The target was N-alpha-acetyltransferase 40 from Vibrio ishigakensis.

Target sequence: MTFEPITQDEWPQIFAIYKQALFEHVKAVFGWDEAFQKQRLAQEYDQKWFHWLYHSRDKVGLVCFKPTAHSLHLHLLILLPDYQEQGLGKGVMQLIERLALESQKTSVTLSSFTRNQSAIRFYQKLNYQITEQDSDFISMQKLISD

Starting minibinder: MVRKKLRELMRPIRRYLREMRQELREIEDSGDLSDDEVARHLEEIAEDAEAFMQVVEQQLESIIRLAREEARRQ

Modelled complex:
């Protein structure tokens, strides 16, 4: 399983994938104004943080991660519909954790919407722990040094 | 409608500030970064903050226009 950086001309596809995967959560928490959400995605996230996820030569998903001073921060993990519920999520997180270690980071961090309990349970099964929580957002972390 | 859009703007702001604070805390707590490394990380954070503030400003302009339209209808 590998990551491949997106190219600049692929950016419109990224918003479509983001909307398909996250519309119900984003609508529930932020509300959905399409122009606002396009602008927020484009300006809040740098294109260089986005990668295609490949498994056995298939493009199976999209990831967005940002290196910080001591961590690799996962903004988005999206599996395309045809590749969901096949156990690929664990393999993706293992790849992210290996990349963080190779990049001399001491942790992997992420945020999830509080309402998205299935994502939170998924990360907890992978030994991510809650570090901060409010009514809308949960921050989670896994230490990977050593 | 105006107040609903204002509430919907406040949540992305809160999420952004939480993430920025976490990044700044990592830099504050680091003993292993040189001054040049700290400056590079801070420059990236500042660029991200400028981009995010443009989003907030444009959405505020949209909400202001809506509020003025509602005031004229009353």

All structures and outcomes here were computed, and none was tested at the bench.

## Round 1

The binder received methionine in place of Arg11, glutamine in place of Arg14, glutamate in place of Gln22 and glutamine in place of Val55. On the target, both arginines had paired with Asp136, Gln22 had hydrogen-bonded to Glu132 and Ser139, and Val55 had rested on the Phe36 helix.

The variant ranked lower than the starting design, which remained the reference. No reliable binding arrangement emerged. Removing positive charge from an acidic patch may have contributed.

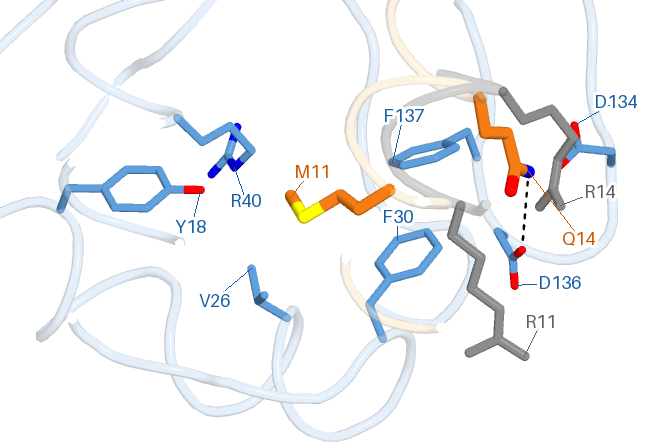
Arg11 to methionine and Arg14 to glutamine near the target's Phe30, Asp134 and Asp136, with old side chains gray, new ones orange and target residues blue. Each close-up shows one of several predicted models, with close polar atoms joined by dashes; the discussion ignores those that don't recur across predictions.

## Round 2

Lysine went in place of Arg15, which had contacted the target's Glu44, Tyr45 and Phe137. Tyrosine went in place of Glu26, which had hydrogen-bonded along the target's Thr68–Ser71 loop.

Predicted affinity was far lower, and the binder could not be placed with confidence. Tyrosine probably could not reproduce the carboxylate's hydrogen bonds, though either swap could have been responsible.

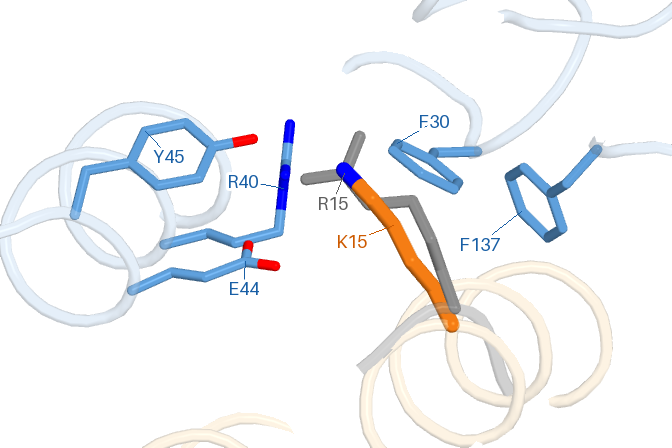
Arg15 to lysine, overlaid on the earlier pose, with the target's Glu44, Tyr45 and Phe137.

## Round 3

This round put histidine in place of Arg18 and asparagine in place of Glu19. Arg18 had formed salt bridges with the target's Glu132 and Asp134, while Glu19 had sat near the like-charged target Glu44.

The pair was predicted to be severely damaging, leaving the pose uncertain. Short and mostly neutral, histidine seemed a poor means of spanning two carboxylates.

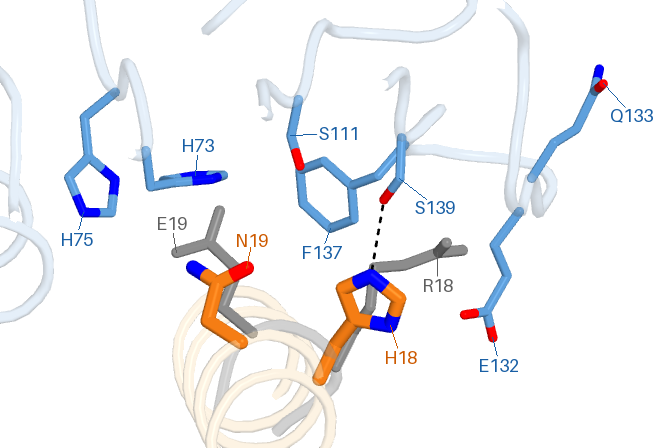
Arg18 to histidine and Glu19 to asparagine near the target's His73, Glu132 and Phe137.

## Round 4

The swaps were glutamate in place of Leu9, which had leaned on the target's Phe36, and proline in place of Ser30, a loop residue against the target's His70.

The design ranked far lower, with no dependable pose. Charge beside an aromatic ring or a stiffened loop could each explain this.

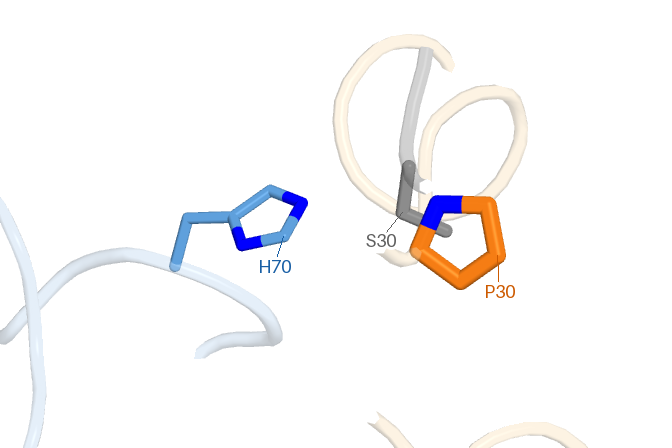
Ser30 to proline beside the target's His70.

## Round 5

Tyrosine was tried in place of Pro12, which had nestled against the target's Phe30, Phe36 and Arg40. With it came glutamine in place of Glu19, the neighbor of the target's Glu44.

Predicted affinity was higher, and this became the reference. Tyr12 kept proline's partners and added a hydrogen bond to the target's Glu44, while Gln19 only grazed the target's His75. Fuller aromatic packing, a steadier helix and less repulsion may have outweighed the loss of two links, from binder Lys5 and Gln22 to target Asp33 and Glu132, respectively.

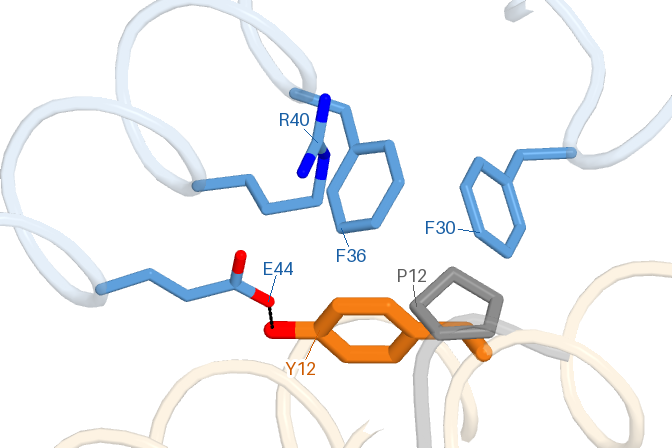
Pro12 to tyrosine among the target's Phe30, Phe36, Arg40 and Glu44.

## Round 6

The binder took phenylalanine in place of Gln22, by now without a stable partner, and arginine in place of Gln59, which had lain against the target's Phe36.

Together they were predicted to be advantageous and were carried into the reference. Phe22 settled on the target's Thr109. Arg59 stayed on Phe36 and formed a salt bridge with the target's Asp33, its long chain apparently suiting both ring and charge. Either swap could have supplied the gain.

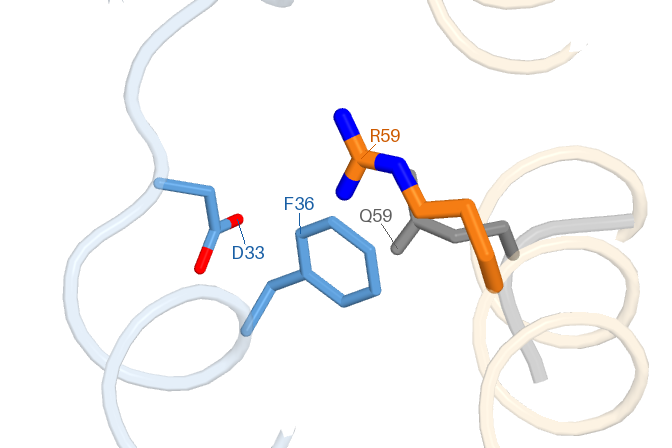
Gln59 to arginine with the target's Asp33 and Phe36.

## Round 7

Asparagine went in place of Glu8, which had touched the target's Phe30, and threonine in place of Ser62, which had no lasting contact.

The swaps were predicted to be tolerated, ranking about level, and were not kept. Asn8 added a hydrogen bond to the Phe30 backbone without evident benefit, and Thr62 found no partner.

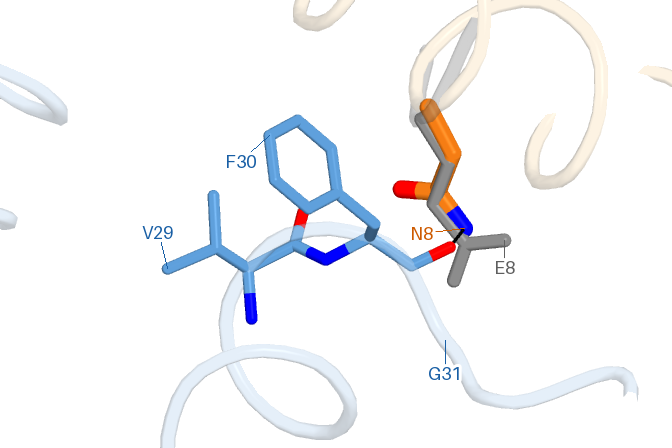
Glu8 to asparagine near the target's Val29, Phe30 and Gly31.

## Round 8

This variant had leucine in place of Arg18 and tyrosine in place of Arg21. Both arginines had paired with the target's Glu132, and Arg18 also with Asp134.

It ranked far below the reference and lacked a trustworthy pose. Stripping both positive charges from this acidic stretch was the likely cause.

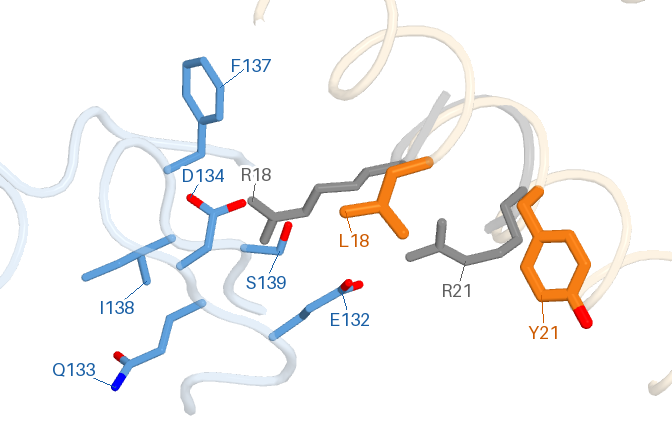
Arg18 to leucine and Arg21 to tyrosine, overlaid on the earlier pose, near the target's Glu132, Asp134 and Phe137.

## Round 9

Valine was introduced in place of both Glu26, the hydrogen-bonding partner of the target's Thr68–Ser71 loop, and His41, which had rested on the target's Ala69.

Predicted affinity was much lower. Val26 merely lay against the target's His70, Val41 hardly reached the loop, and the binder shifted. Together with round 2, this suggested that the carboxylate anchored this end of the helix.

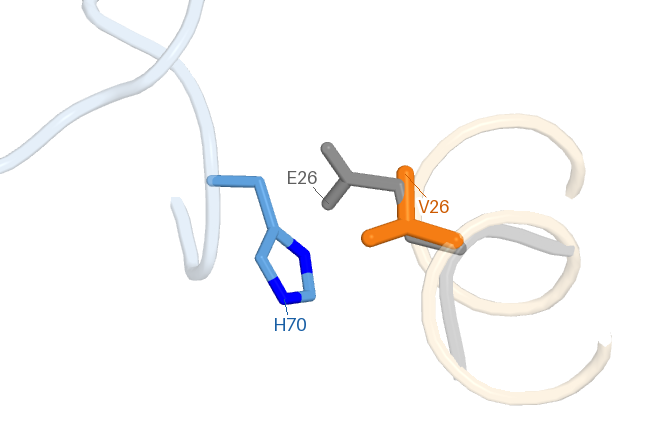
Glu26 to valine beside the target's His70, with the old binder overlaid on the new pose.

## Round 10

The swaps were tyrosine in place of Arg21, a salt-bridge partner of the target's Glu132, and leucine in place of Ser30, which had brushed the target's His70.

The result ranked lower. Leu30 packed against His70, but Tyr21 made no lasting contact, so the added packing probably failed to repay the lost charge pair. Unlike in round 8, Arg18 remained and a pose survived.

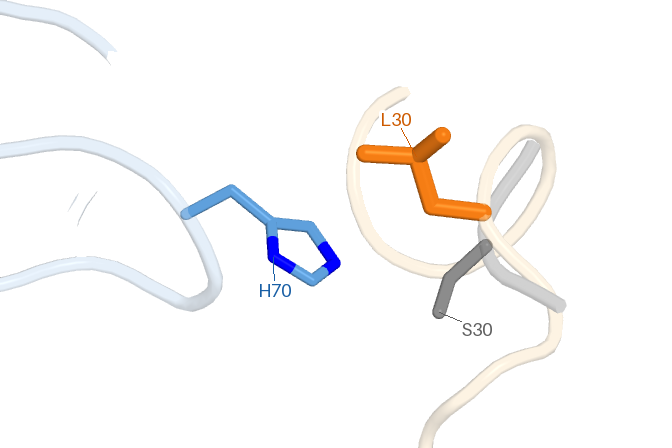
Ser30 to leucine beside the target's His70.

## Round 11

Alanine went in place of Ile27, which had skimmed the target's Ala69, and lysine in place of Arg59, which had engaged the target's Asp33 and Phe36.

The change was predicted to be damaging. Ala27 lost contact, and Lys59 kept Phe36 but not the salt bridge. Arginine's reach may have mattered as well as its charge.

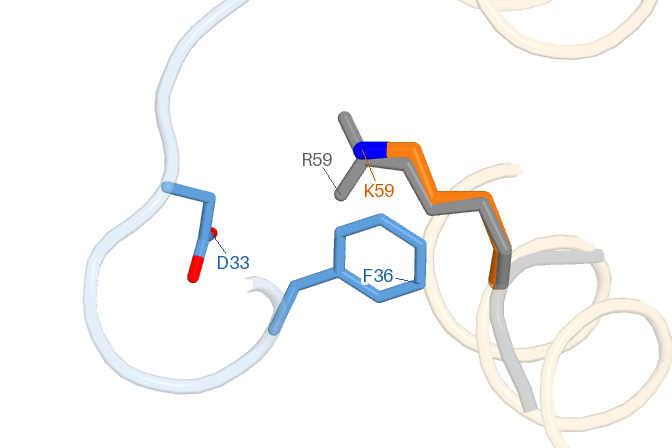
Arg59 to lysine with the target's Asp33 and Phe36.

## Round 12

The binder received histidine in place of Arg11 and phenylalanine in place of Tyr12. Arg11 had lain across the target's Val29, Phe30 and Phe137 and paired with Asp136. Tyr12, besides packing, had hydrogen-bonded to the target's Gln37 and Arg40.

Predicted affinity was far lower. His11 traded the salt bridge for a hydrogen bond and lost Phe137, Phe12 kept only its packing, and binder Arg59 parted from target Asp33. Shape alone seemed insufficient without these polar links.

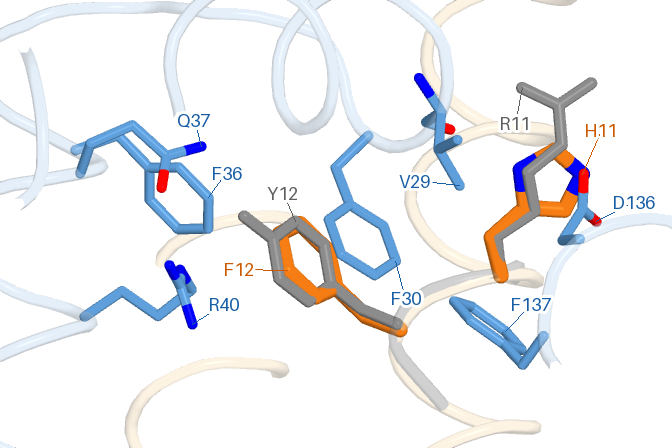
Arg11 to histidine and Tyr12 to phenylalanine near the target's Phe30, Gln37, Arg40 and Asp136.

## Round 13

This round combined proline in place of Glu8, histidine in place of Glu23, glutamate in place of Asp32 and leucine in place of Val55. On the target, the old residues had respectively touched Phe30, paired with Lys66, hydrogen-bonded to His70 and packed on the Phe36 helix.

The combination ranked far lower. Leu55 added the target's Gln39, but the links to Lys66 and His70 broke. Pro8 stayed on Phe30, though it may have strained the binder's helix.

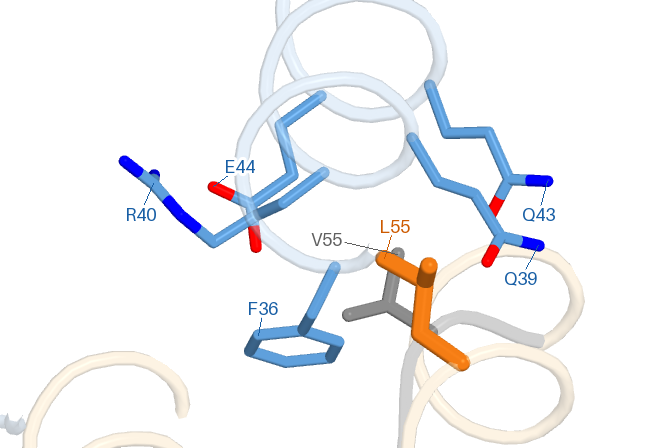
Val55 to leucine against the target's Phe36, Gln39, Arg40 and Gln43.

## Round 14

Lysine went in place of Glu8, next to the target's Phe30, and tyrosine in place of Arg18, which had bridged the target's Glu132 and Asp134.

Predicted affinity was lower. Lys8 additionally touched the target's Gly31. Tyr18 lay on both acids and hydrogen-bonded to Asp134, apparently a poor exchange for salt bridges.

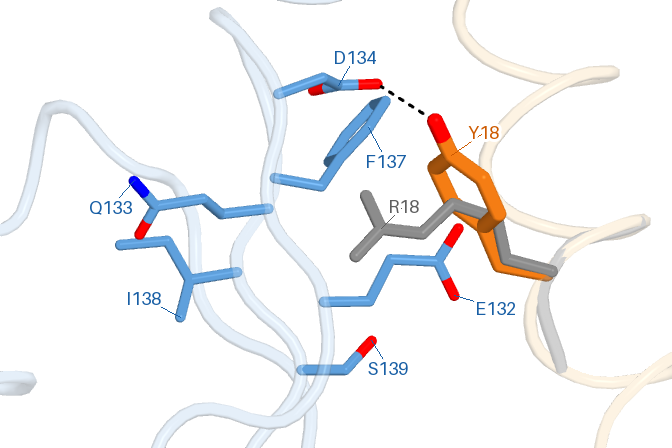
Arg18 to tyrosine near the target's Glu132, Asp134 and Phe137.

## Round 15

The variant carried leucine in place of both Glu8 and Arg18, glycine in place of Ala51 and phenylalanine in place of Arg59. On the target, Glu8 had touched Phe30, Ala51 had grazed Gln43, and the arginines had paired with Glu132, Asp134 and Asp33.

The set was predicted to be damaging. Leu8 and Gly51 changed no contacts, Leu18 scarcely reached the target, and Phe59 retained only the target's Phe36. Lost salt bridges again seemed the likeliest reason.

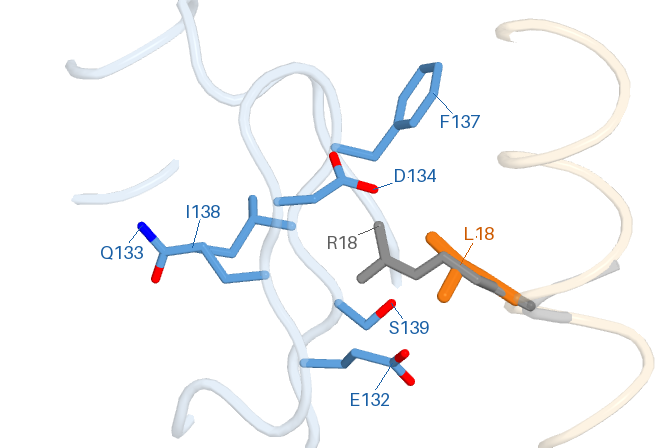
Arg18 to leucine near the target's Glu132, Asp134 and Phe137.

## Round 16

Leucine was tried in place of Ile27 and asparagine in place of Leu33, both at the fringe of the target's Ala69–His70 loop.

The design ranked about level, and the reference stood. Both new side chains remained marginal, which probably explained the indifference.

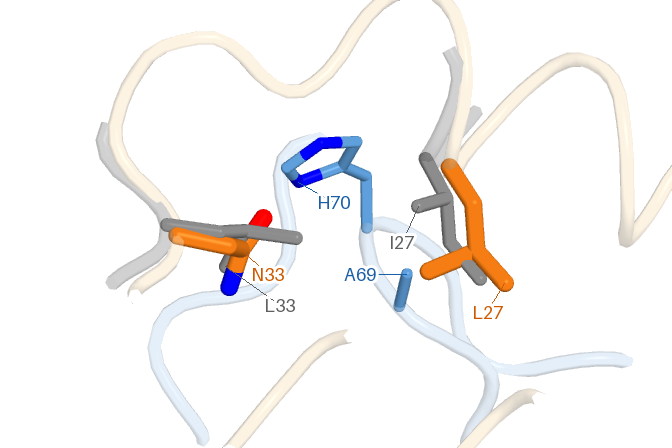
Leu33 to asparagine and Ile27 to leucine near the target's Ala69 and His70.

## Round 17

The binder took asparagine in place of Glu8, lysine in place of Arg11, phenylalanine in place of Tyr16 and asparagine in place of Asp29. Glu8 had touched the target's Phe30, Arg11 had spanned the target's Val29 to Asp136, and the others had no steady partners.

Predicted affinity was higher, and all four swaps were kept. Lys11 preserved arginine's contacts, salt bridge included. Asn8 hydrogen-bonded to the Phe30 backbone, as it had without benefit in round 7. Phe16 brushed the target's Glu44, Asn29 stayed free, and binder Asp48 gained target Trp49. These small changes did not clearly explain the gain.

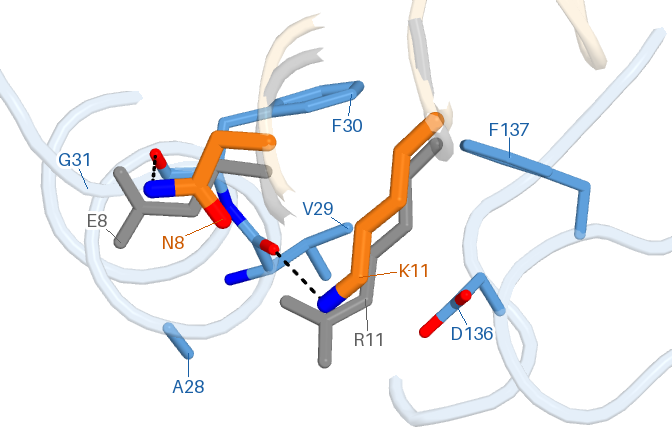
Arg11 to lysine and Glu8 to asparagine near the target's Val29, Phe30 and Asp136.

## What the predictions favored

The best design combined the swaps of rounds 5, 6 and 17 and ranked far higher than the start, with a confidently modelled interface.

Final sequence: MVRKKLRNLMKYIRRFLRQMRFELREIENSGDLSDDEVARHLEEIAEDAEAFMQVVEQRLESIIRLAREEARRQ

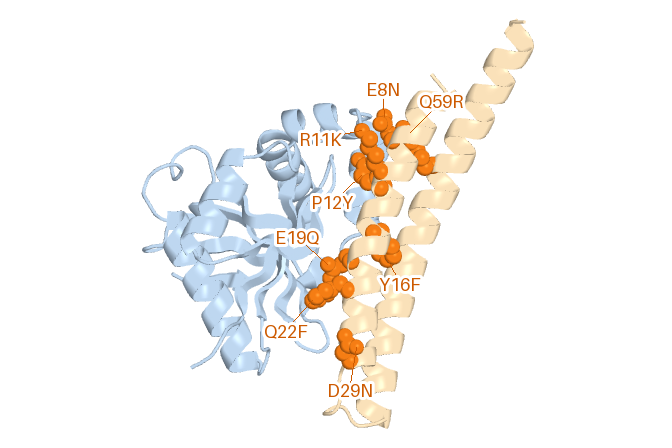
The final complex, with the target pale blue, the binder pale orange and side chains differing from the start as orange spheres.

Since swaps always came in groups, each preference was an inference. The predictions favored long, positive side chains facing the target's Glu132, Asp134 and Asp136: lysine or arginine at binder position 11, and arginine at 14, 18 and 21. They also favored arginine at 59 for the target's Asp33.

Packing centered on the target's Phe30 and Phe36, with binder Tyr12 offering both a ring and a hydroxyl, flanked by Leu9 and Val55. Further along, the favored binder had Phe22 on the target's Thr109, Glu23 paired with Lys66, and Glu26 holding the Thr68–Ser71 loop.

The changes to avoid were trading salt bridges or the Glu26 hydrogen bonds for bulk and, less certainly, introducing proline at binder position 8 or 30.